Student: Which surface of the target does this binder cover?

Tutor: The target is general stress protein CsbD, from the Bacteroidota/Chlorobiota group. The binder, an antibody Fv, covers a helix, the loop after it and the start of the next helix. Every structure and outcome here is computed, with no experiment to confirm it.

Student: The target sequence is: MVMATEKMNEDWRRIRDQIKDIWDDADFDNKQMKRARGNFTKIVGLIHDKTEEPIEEIRRKMSAIL

The starting design is: VH: EVQLQQSGAELVRPGASVKLSCTASGFTFNEYLIHWVKQRPEQGLEWIGRISIYSGYIRYAPKFQDKATITADTSSNTAYLQLSSLTSEDTAVYYCTRHDHNLPRYLDYWGQGTTLTVSS VL: DIQMTQTTSSLSASLGDRVTISCRASQDISSWLNWYQQKPDGTVKLLIYYANRLHSGVPSRFSGSGSGTDYSLTISNLEQEDIATYFCQQGKSLPRTFGGGTKVEIK

The predicted pose of the binder on its target:
Amino acid sequence: MVMATEKMNEDWRRIRDQIKDIWDDADFDNKQMKRARGNFTKIVGLIHDKTEEPIEEIRRKMSAIL
Amino acid sequence: EVQLQQSGAELVRPGASVKLSCTASGFTFNEYLIHWVKQRPEQGLEWIGRISIYSGYIRYAPKFQDKATITADTSSNTAYLQLSSLTSEDTAVYYCTRHDHNLPRYLDYWGQGTTLTVSS
Amino acid sequence: DIQMTQTTSSLSASLGDRVTISCRASQDISSWLNWYQQKPDGTVKLLIYYANRLHSGVPSRFSGSGSGTDYSLTISNLEQEDIATYFCQQGKSLPRTFGGGTKVEIK
Repeated sequence: MVMATEKMNEDWRRIRDQIKDIWDDADFDNKQMKRARGNFTKIVGLIHDKTEEPIEEIRRKMSAIL
Repeated sequence: EVQLQQSGAELVRPGASVKLSCTASGFTFNEYLIHWVKQRPEQGLEWIGRISIYSGYIRYAPKFQDKATITADTSSNTAYLQLSSLTSEDTAVYYCTRHDHNLPRYLDYWGQGTTLTVSS
Repeated sequence: DIQMTQTTSSLSASLGDRVTISCRASQDISSWLNWYQQKPDGTVKLLIYYANRLHSGVPSRFSGSGSGTDYSLTISNLEQEDIATYFCQQGKSLPRTFGGGTKVEIK
């Protein structure tokens, strides 16, 4: 259980940092991003809220990360 | 046929709250954002805020942050605008309008508007 | 907030005239400028998006132009049904903001 929790946190930080690299002009708040953790729709919606990039394009780029 | 059907005119007293509705049909509701716009003759058009039906994220203009609450119910394809602590300044026509989350930043269909009158 | 200005609040023109409506942004909006028509009965419709793109179903007598901070809407051949108030709106940033509107009337 403890090792699974640590791996889940490592996976999240990697995904978070990749999102920030791809959408590097957006000012993402780490706390706001963490609230979207594990929820693909919320993550895509947050990126759309910050960038207004078409949802289909955001979903495509996210699929390349995951 | 695309429709955004807004609730009927409201006459309310100062200090009360009101909840306006906007029911969508003829399009896939969760592919859109719903925006709300206030119109007064002397003040023109003022953007209140928006909700993404896809994600549930909500944004407000700073002016409306403490006045308006935007919600949506996907099971009934309805968006809501609640206005609190009503004053005469809230007397206006309120529009809902949609924005395709896959297209650029424009409001391609507008509801018919709801007239709110706040009278002492 | 980006302020949008329509200096002309109303204008009168004859049927068949070319009518031009101006809109200025307080800062560069990179062509994120939309035009809406509000009929006297309150009905609002999108005409032009991204400065010069005609929305589906809008008559070709409507056109948009401009860039940076200065934009315009042109009606090449004014018709009776074009009696309305026209609003510009910037889509560059939040909050969205609208011009004060230009009312077009027939002489």

Tutor: Numbering runs sequentially along each chain, without an antibody numbering scheme. Binder residues are labelled heavy or light. The best design so far is the parent, and each trial is built on it and compared with it.

Student: In CDR-L3, light R96 forms a salt bridge with the target's E52. Can light R96→G be regarded as beneficial for engaging the target?

Tutor: No, it is predicted to be highly detrimental, and the parent stays. No reliable binding arrangement emerges. Glycine has no side chain, so the likely cost is the lost positive partner for that loop glutamate.

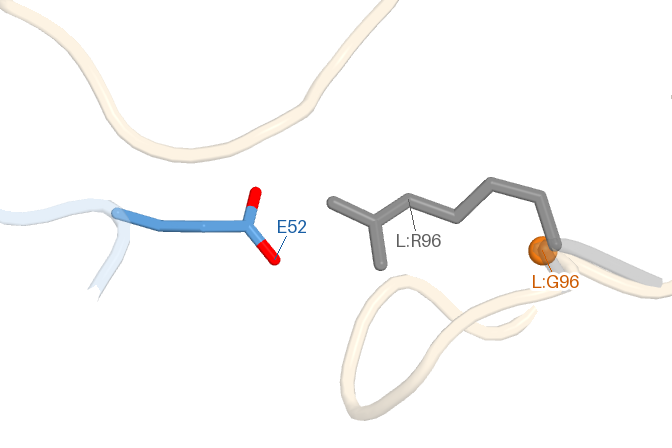
Light R96→G overlaid on the parent's pose near target E52, with the old side chain gray, the new one orange and target residues blue. Each close-up shows one of several predicted models, with close polar atoms joined by dashes; the text counts only contacts that most of the models share.

Student: Heavy L33, in CDR-H1, rests against the target's H48. True or false: heavy L33→K would outperform the parent.

Tutor: False, it is expected to underperform badly, and its placement on the target becomes uncertain. Lysine may bring a charge into a spot too sheltered to accommodate it.

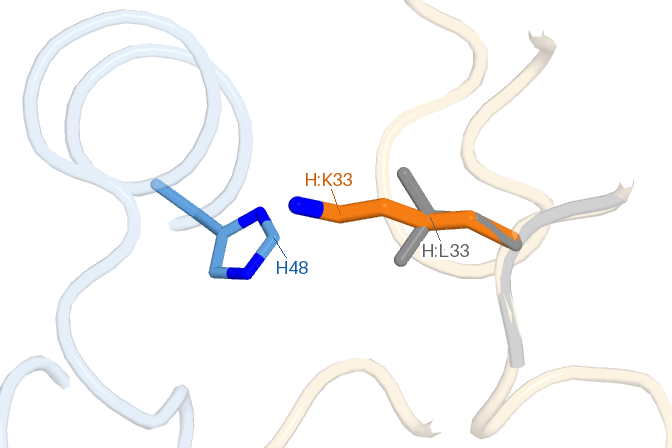
Heavy L33→K overlaid on the parent's pose, with target H48.

Student: In CDR-H2, the backbone of heavy S55 hydrogen-bonds to the target's K42. Is heavy S55→D bad news for binding?

Tutor: Yes, the prediction is very bad news, with no trustworthy complex. Aspartate might seem a natural partner for lysine, but the existing bond uses the backbone, and a larger, charged side chain may not fit so near the helix.

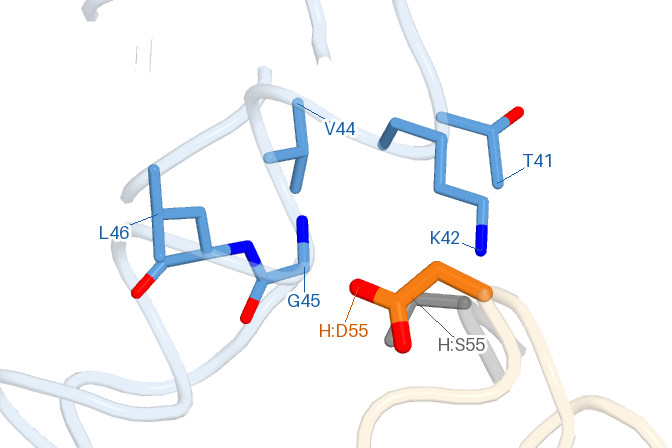
Heavy S55→D overlaid on the parent's pose, with target T41, K42, V44, G45 and L46.

Student: Heavy N102, in CDR-H3, hydrogen-bonds to the target's backbone at I55 and E56 and lies against E56. Does heavy N102→S undermine what the parent does well?

Tutor: Yes, it severely undermines predicted binding and leaves the pose in doubt. Serine is polar too, but probably too short to reach that backbone as the asparagine amide does.

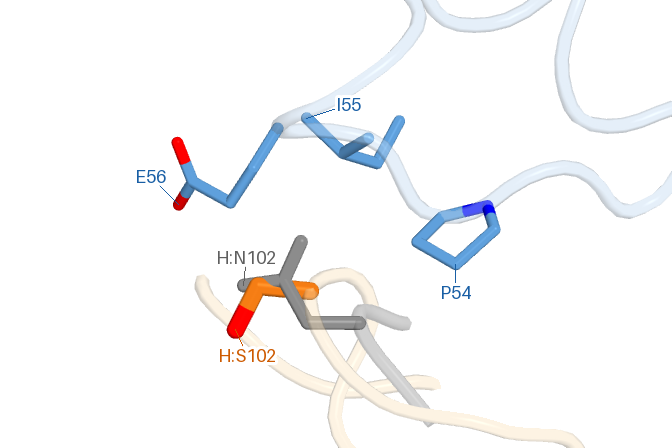
Heavy N102→S, with target P54, I55 and E56.

Student: Heavy R59, in CDR-H2, leans on the target's D49 and forms a salt bridge with it. Can heavy R59→K be regarded as beneficial?

Tutor: No, it is computed to be strongly detrimental, with no dependable docking. The charge is preserved, which suggests that arginine's reach, or its flat tip with several hydrogen-bond donors, also matters.

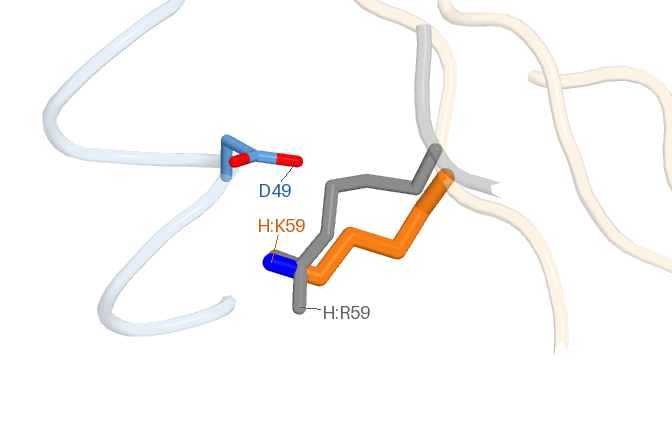
Heavy R59→K, with target D49.

Student: Light G91, in CDR-L3, has no consistent contact with the target. True or false: light G91→A would outperform the parent.

Tutor: True, it is predicted to outperform it, and becomes the new parent. The alanine only grazes the target's E52. Elsewhere, heavy R50, already salt-bridged to the target's D49 and E52, gains a hydrogen bond to the D49 backbone, while heavy R59 comes near the target's like-charged K50. Alanine is less flexible than glycine and may steady the loop, helping indirectly.

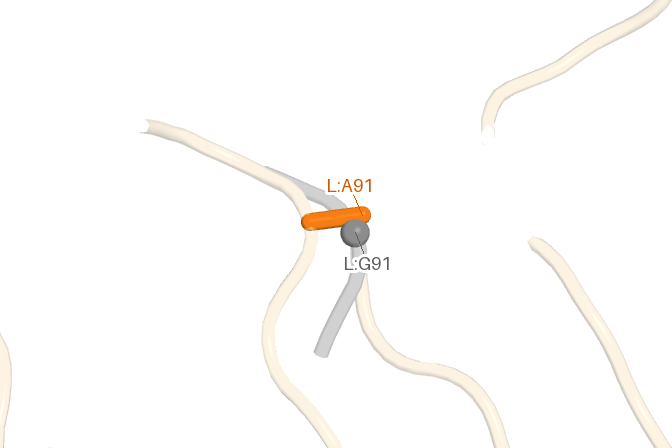
Light G91→A, with no target residue close enough to be drawn.

Student: Heavy R59 now sits near the target's K50 while still pairing with D49. Is heavy R59→G bad news?

Tutor: Yes, very bad news in the prediction, which settles on no credible pose. Any relief from repulsion is apparently outweighed by losing the salt bridge and packing. Together with the lysine result, this points to a need for arginine itself.

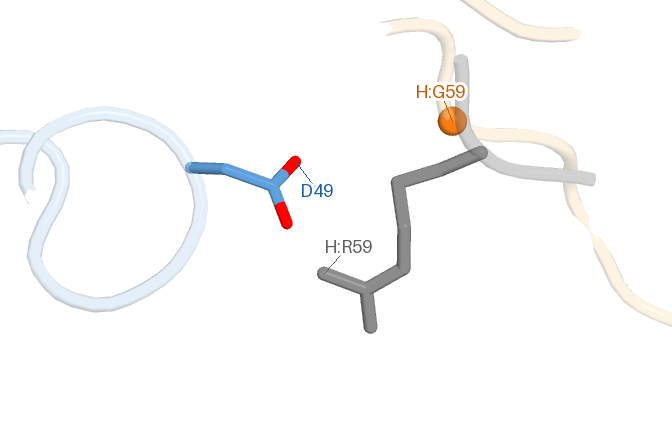
Heavy R59→G, with target D49.

Student: Heavy F29, in CDR-H1, makes no lasting contact with the target. Does heavy F29→N undermine the parent?

Tutor: No, it is predicted to build on it, and is carried forward alongside light G91→A. The asparagine makes no lasting contact either. However, heavy E31 now packs against the target's I55 and forms a salt bridge with the target's R59, and heavy H101 hydrogen-bonds to the target's H48. Heavy N102 loses its bond to the I55 backbone. Removing the bulky ring may let CDR-H1 shift and bring heavy E31 into reach.

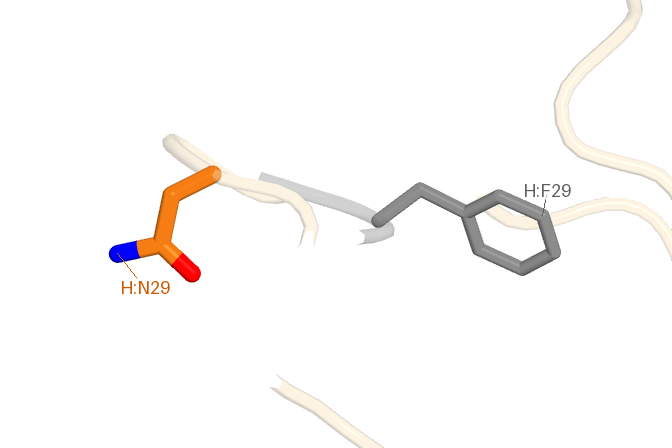
Heavy F29→N, with the old binder overlaid on the new pose and no target residue close enough to be drawn.

Student: Take heavy E31 in that same loop, touching the target's I55 and paired with its R59. Can heavy E31→Q be regarded as beneficial?

Tutor: No, it is modelled as very detrimental, and the complex becomes unreliable. Glutamine keeps nearly the same shape without the charge, so the salt bridge is probably what counts.

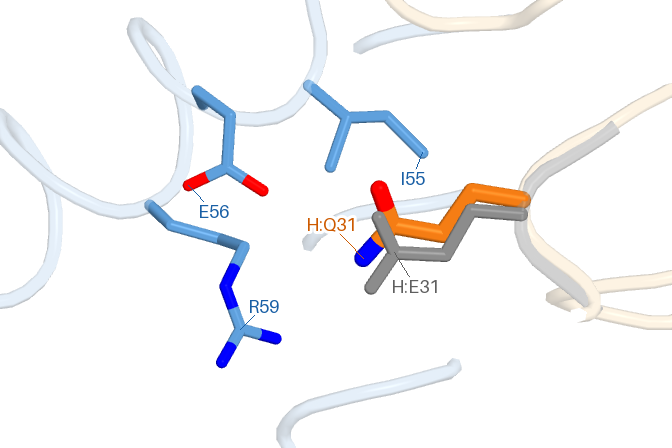
Heavy E31→Q, with target I55, E56 and R59.

Student: In this parent, heavy S55 lies against the target's G45 as well as bonding to K42. True or false: heavy S55→L would outperform the parent.

Tutor: False, it is expected to fall far short, with no convincing fit. Charged aspartate and nonpolar leucine both fare badly, and both are larger than serine. Glycine lets the binder approach the helix closely, probably leaving little room.

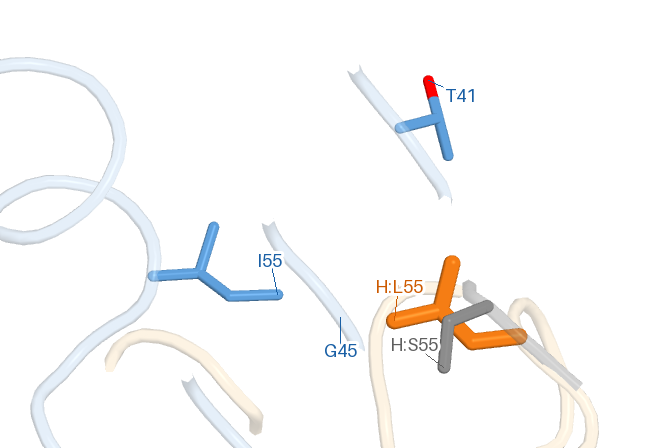
Heavy S55→L, with target T41, G45 and I55.

Student: Light R96 still forms its salt bridge with the target's E52. Is light R96→L bad news?

Tutor: Yes, it is very bad news for predicted binding, and no pose can be trusted. Leucine offers bulk that glycine lacks, yet neither serves, suggesting that the glutamate needs a long, positive partner.

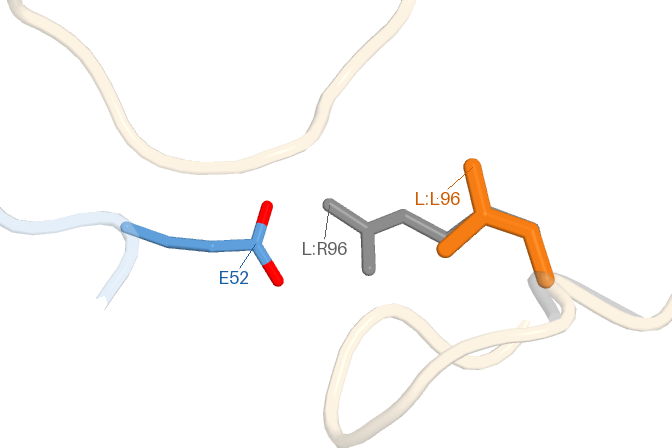
Light R96→L overlaid on the parent's pose, with target E52.

Student: Heavy H101, in CDR-H3, packs against the target's H48 and I55, hydrogen-bonds to H48, and shares a backbone-to-backbone bond with I55. Does heavy H101→S undermine the parent?

Tutor: No, it keeps pace in the prediction, so the parent stays. Serine retains the packing and the backbone bond but lacks the hydrogen bond to H48. Heavy N102 regains its bond to the target's I55 backbone, while heavy E31 slips off I55 and heavy L33 off H48. The histidine's hydrogen bond looks dispensable, or its loss is offset.

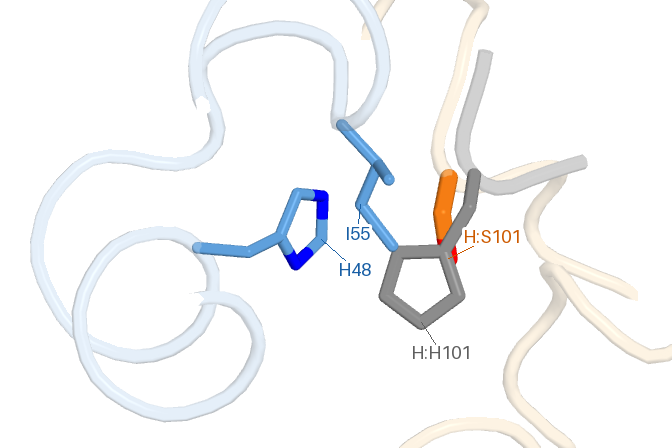
Heavy H101→S, with target H48 and I55.

Student: Starting again from histidine, with those same contacts to the target's H48 and I55, can heavy H101→M be regarded as beneficial?

Tutor: Yes, it is predicted to be beneficial, and joins the parent. Methionine also keeps the packing and backbone bond while giving up the hydrogen bond to H48. Its flexible, nonpolar chain may fill the space by H48 and I55 better than histidine or serine. Heavy L33 again loses touch with H48, so the earlier lysine result there may owe more to added charge than to lost packing.

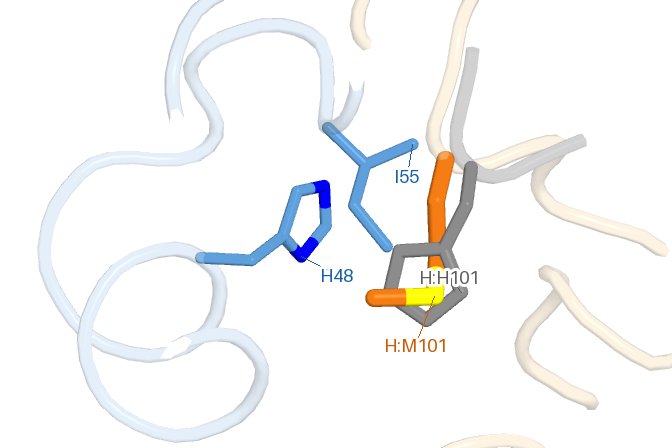
Heavy H101→M, with target H48 and I55.

Student: Heavy Y57, in CDR-H2, covers the target's K42, G45 and L46 and hydrogen-bonds to the K42 backbone. True or false: heavy Y57→M would outperform the parent.

Tutor: False, the two are predicted to tie, and tyrosine stays. Methionine packs against the target's L46 and D49 instead, the hydrogen bond disappears, and heavy S55 leaves G45. The new packing may compensate for the old.

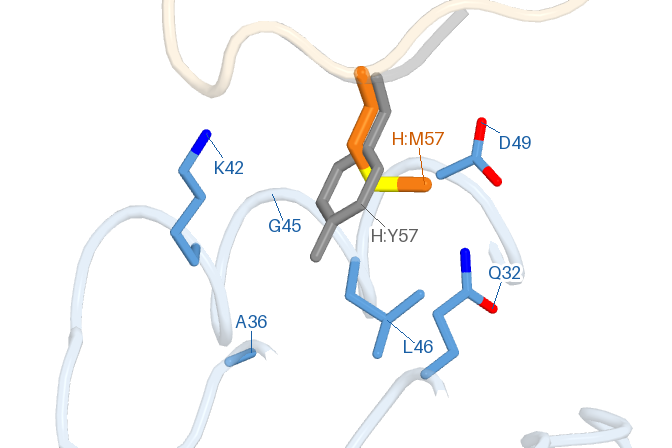
Heavy Y57→M, with target Q32, A36, K42, G45, L46 and D49.

Student: Heavy T28, in CDR-H1, has no regular contact with the target. Is heavy T28→I bad news?

Tutor: No, it is computed to be neither good nor bad, and is not kept. Isoleucine also stays clear of the target, which probably explains the indifference.

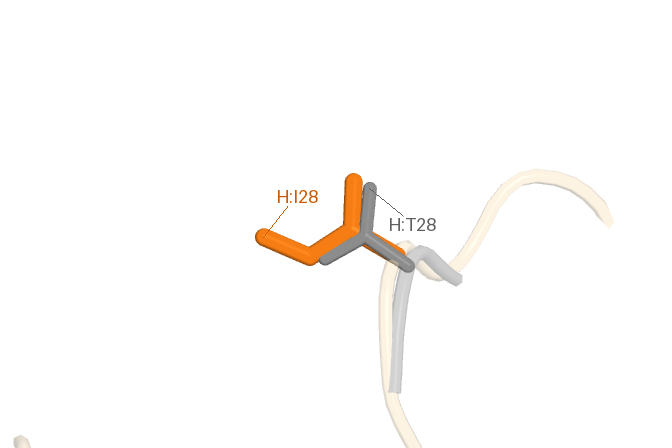
Heavy T28→I, with no target residue close enough to be drawn.

Student: Which design is best overall?

Tutor: The one combining the substitutions light G91→A/heavy F29→N/heavy H101→M. Its predicted binding is far better than the starting design's, and its interface is modelled with confidence.

Its sequence is: VH: EVQLQQSGAELVRPGASVKLSCTASGFTNNEYLIHWVKQRPEQGLEWIGRISIYSGYIRYAPKFQDKATITADTSSNTAYLQLSSLTSEDTAVYYCTRHDMNLPRYLDYWGQGTTLTVSS VL: DIQMTQTTSSLSASLGDRVTISCRASQDISSWLNWYQQKPDGTVKLLIYYANRLHSGVPSRFSGSGSGTDYSLTISNLEQEDIATYFCQQAKSLPRTFGGGTKVEIK

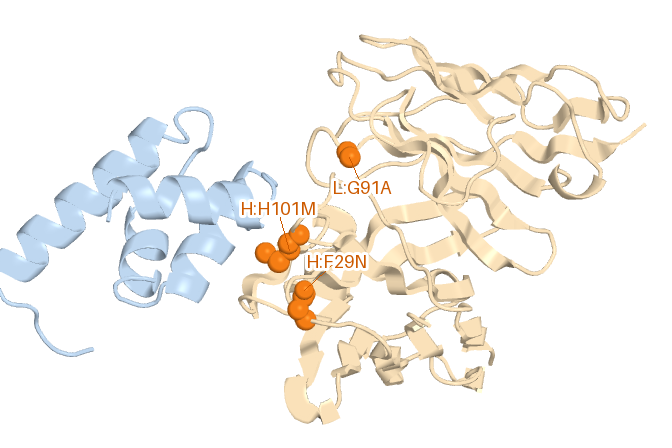
The whole final complex, with the target pale blue, the binder pale orange and the side chains that differ from the start as orange spheres.

Student: So what does this target want from a binder?

Tutor: The predictions favor matched charges: arginines at heavy 59 and light 96 facing the target's D49 and E52, and glutamate at heavy 31 facing the target's R59. They also favor small serine at heavy 55 against the helix, asparagine at heavy 102 for the target's E56 backbone, and methionine at heavy 101 by its H48 and I55. Heavy R50 and R105 contact the acidic patch, and heavy Y54 covers the target's T41, V44, G45 and I55, though these three are untested.

Alanine at light 91 and asparagine at heavy 29 seem to help indirectly, while heavy 57 tolerates tyrosine or methionine. The predictions argue against neutralizing the salt bridges, swapping heavy R59 even for lysine, enlarging heavy S55, shortening heavy N102 or putting lysine at heavy 33.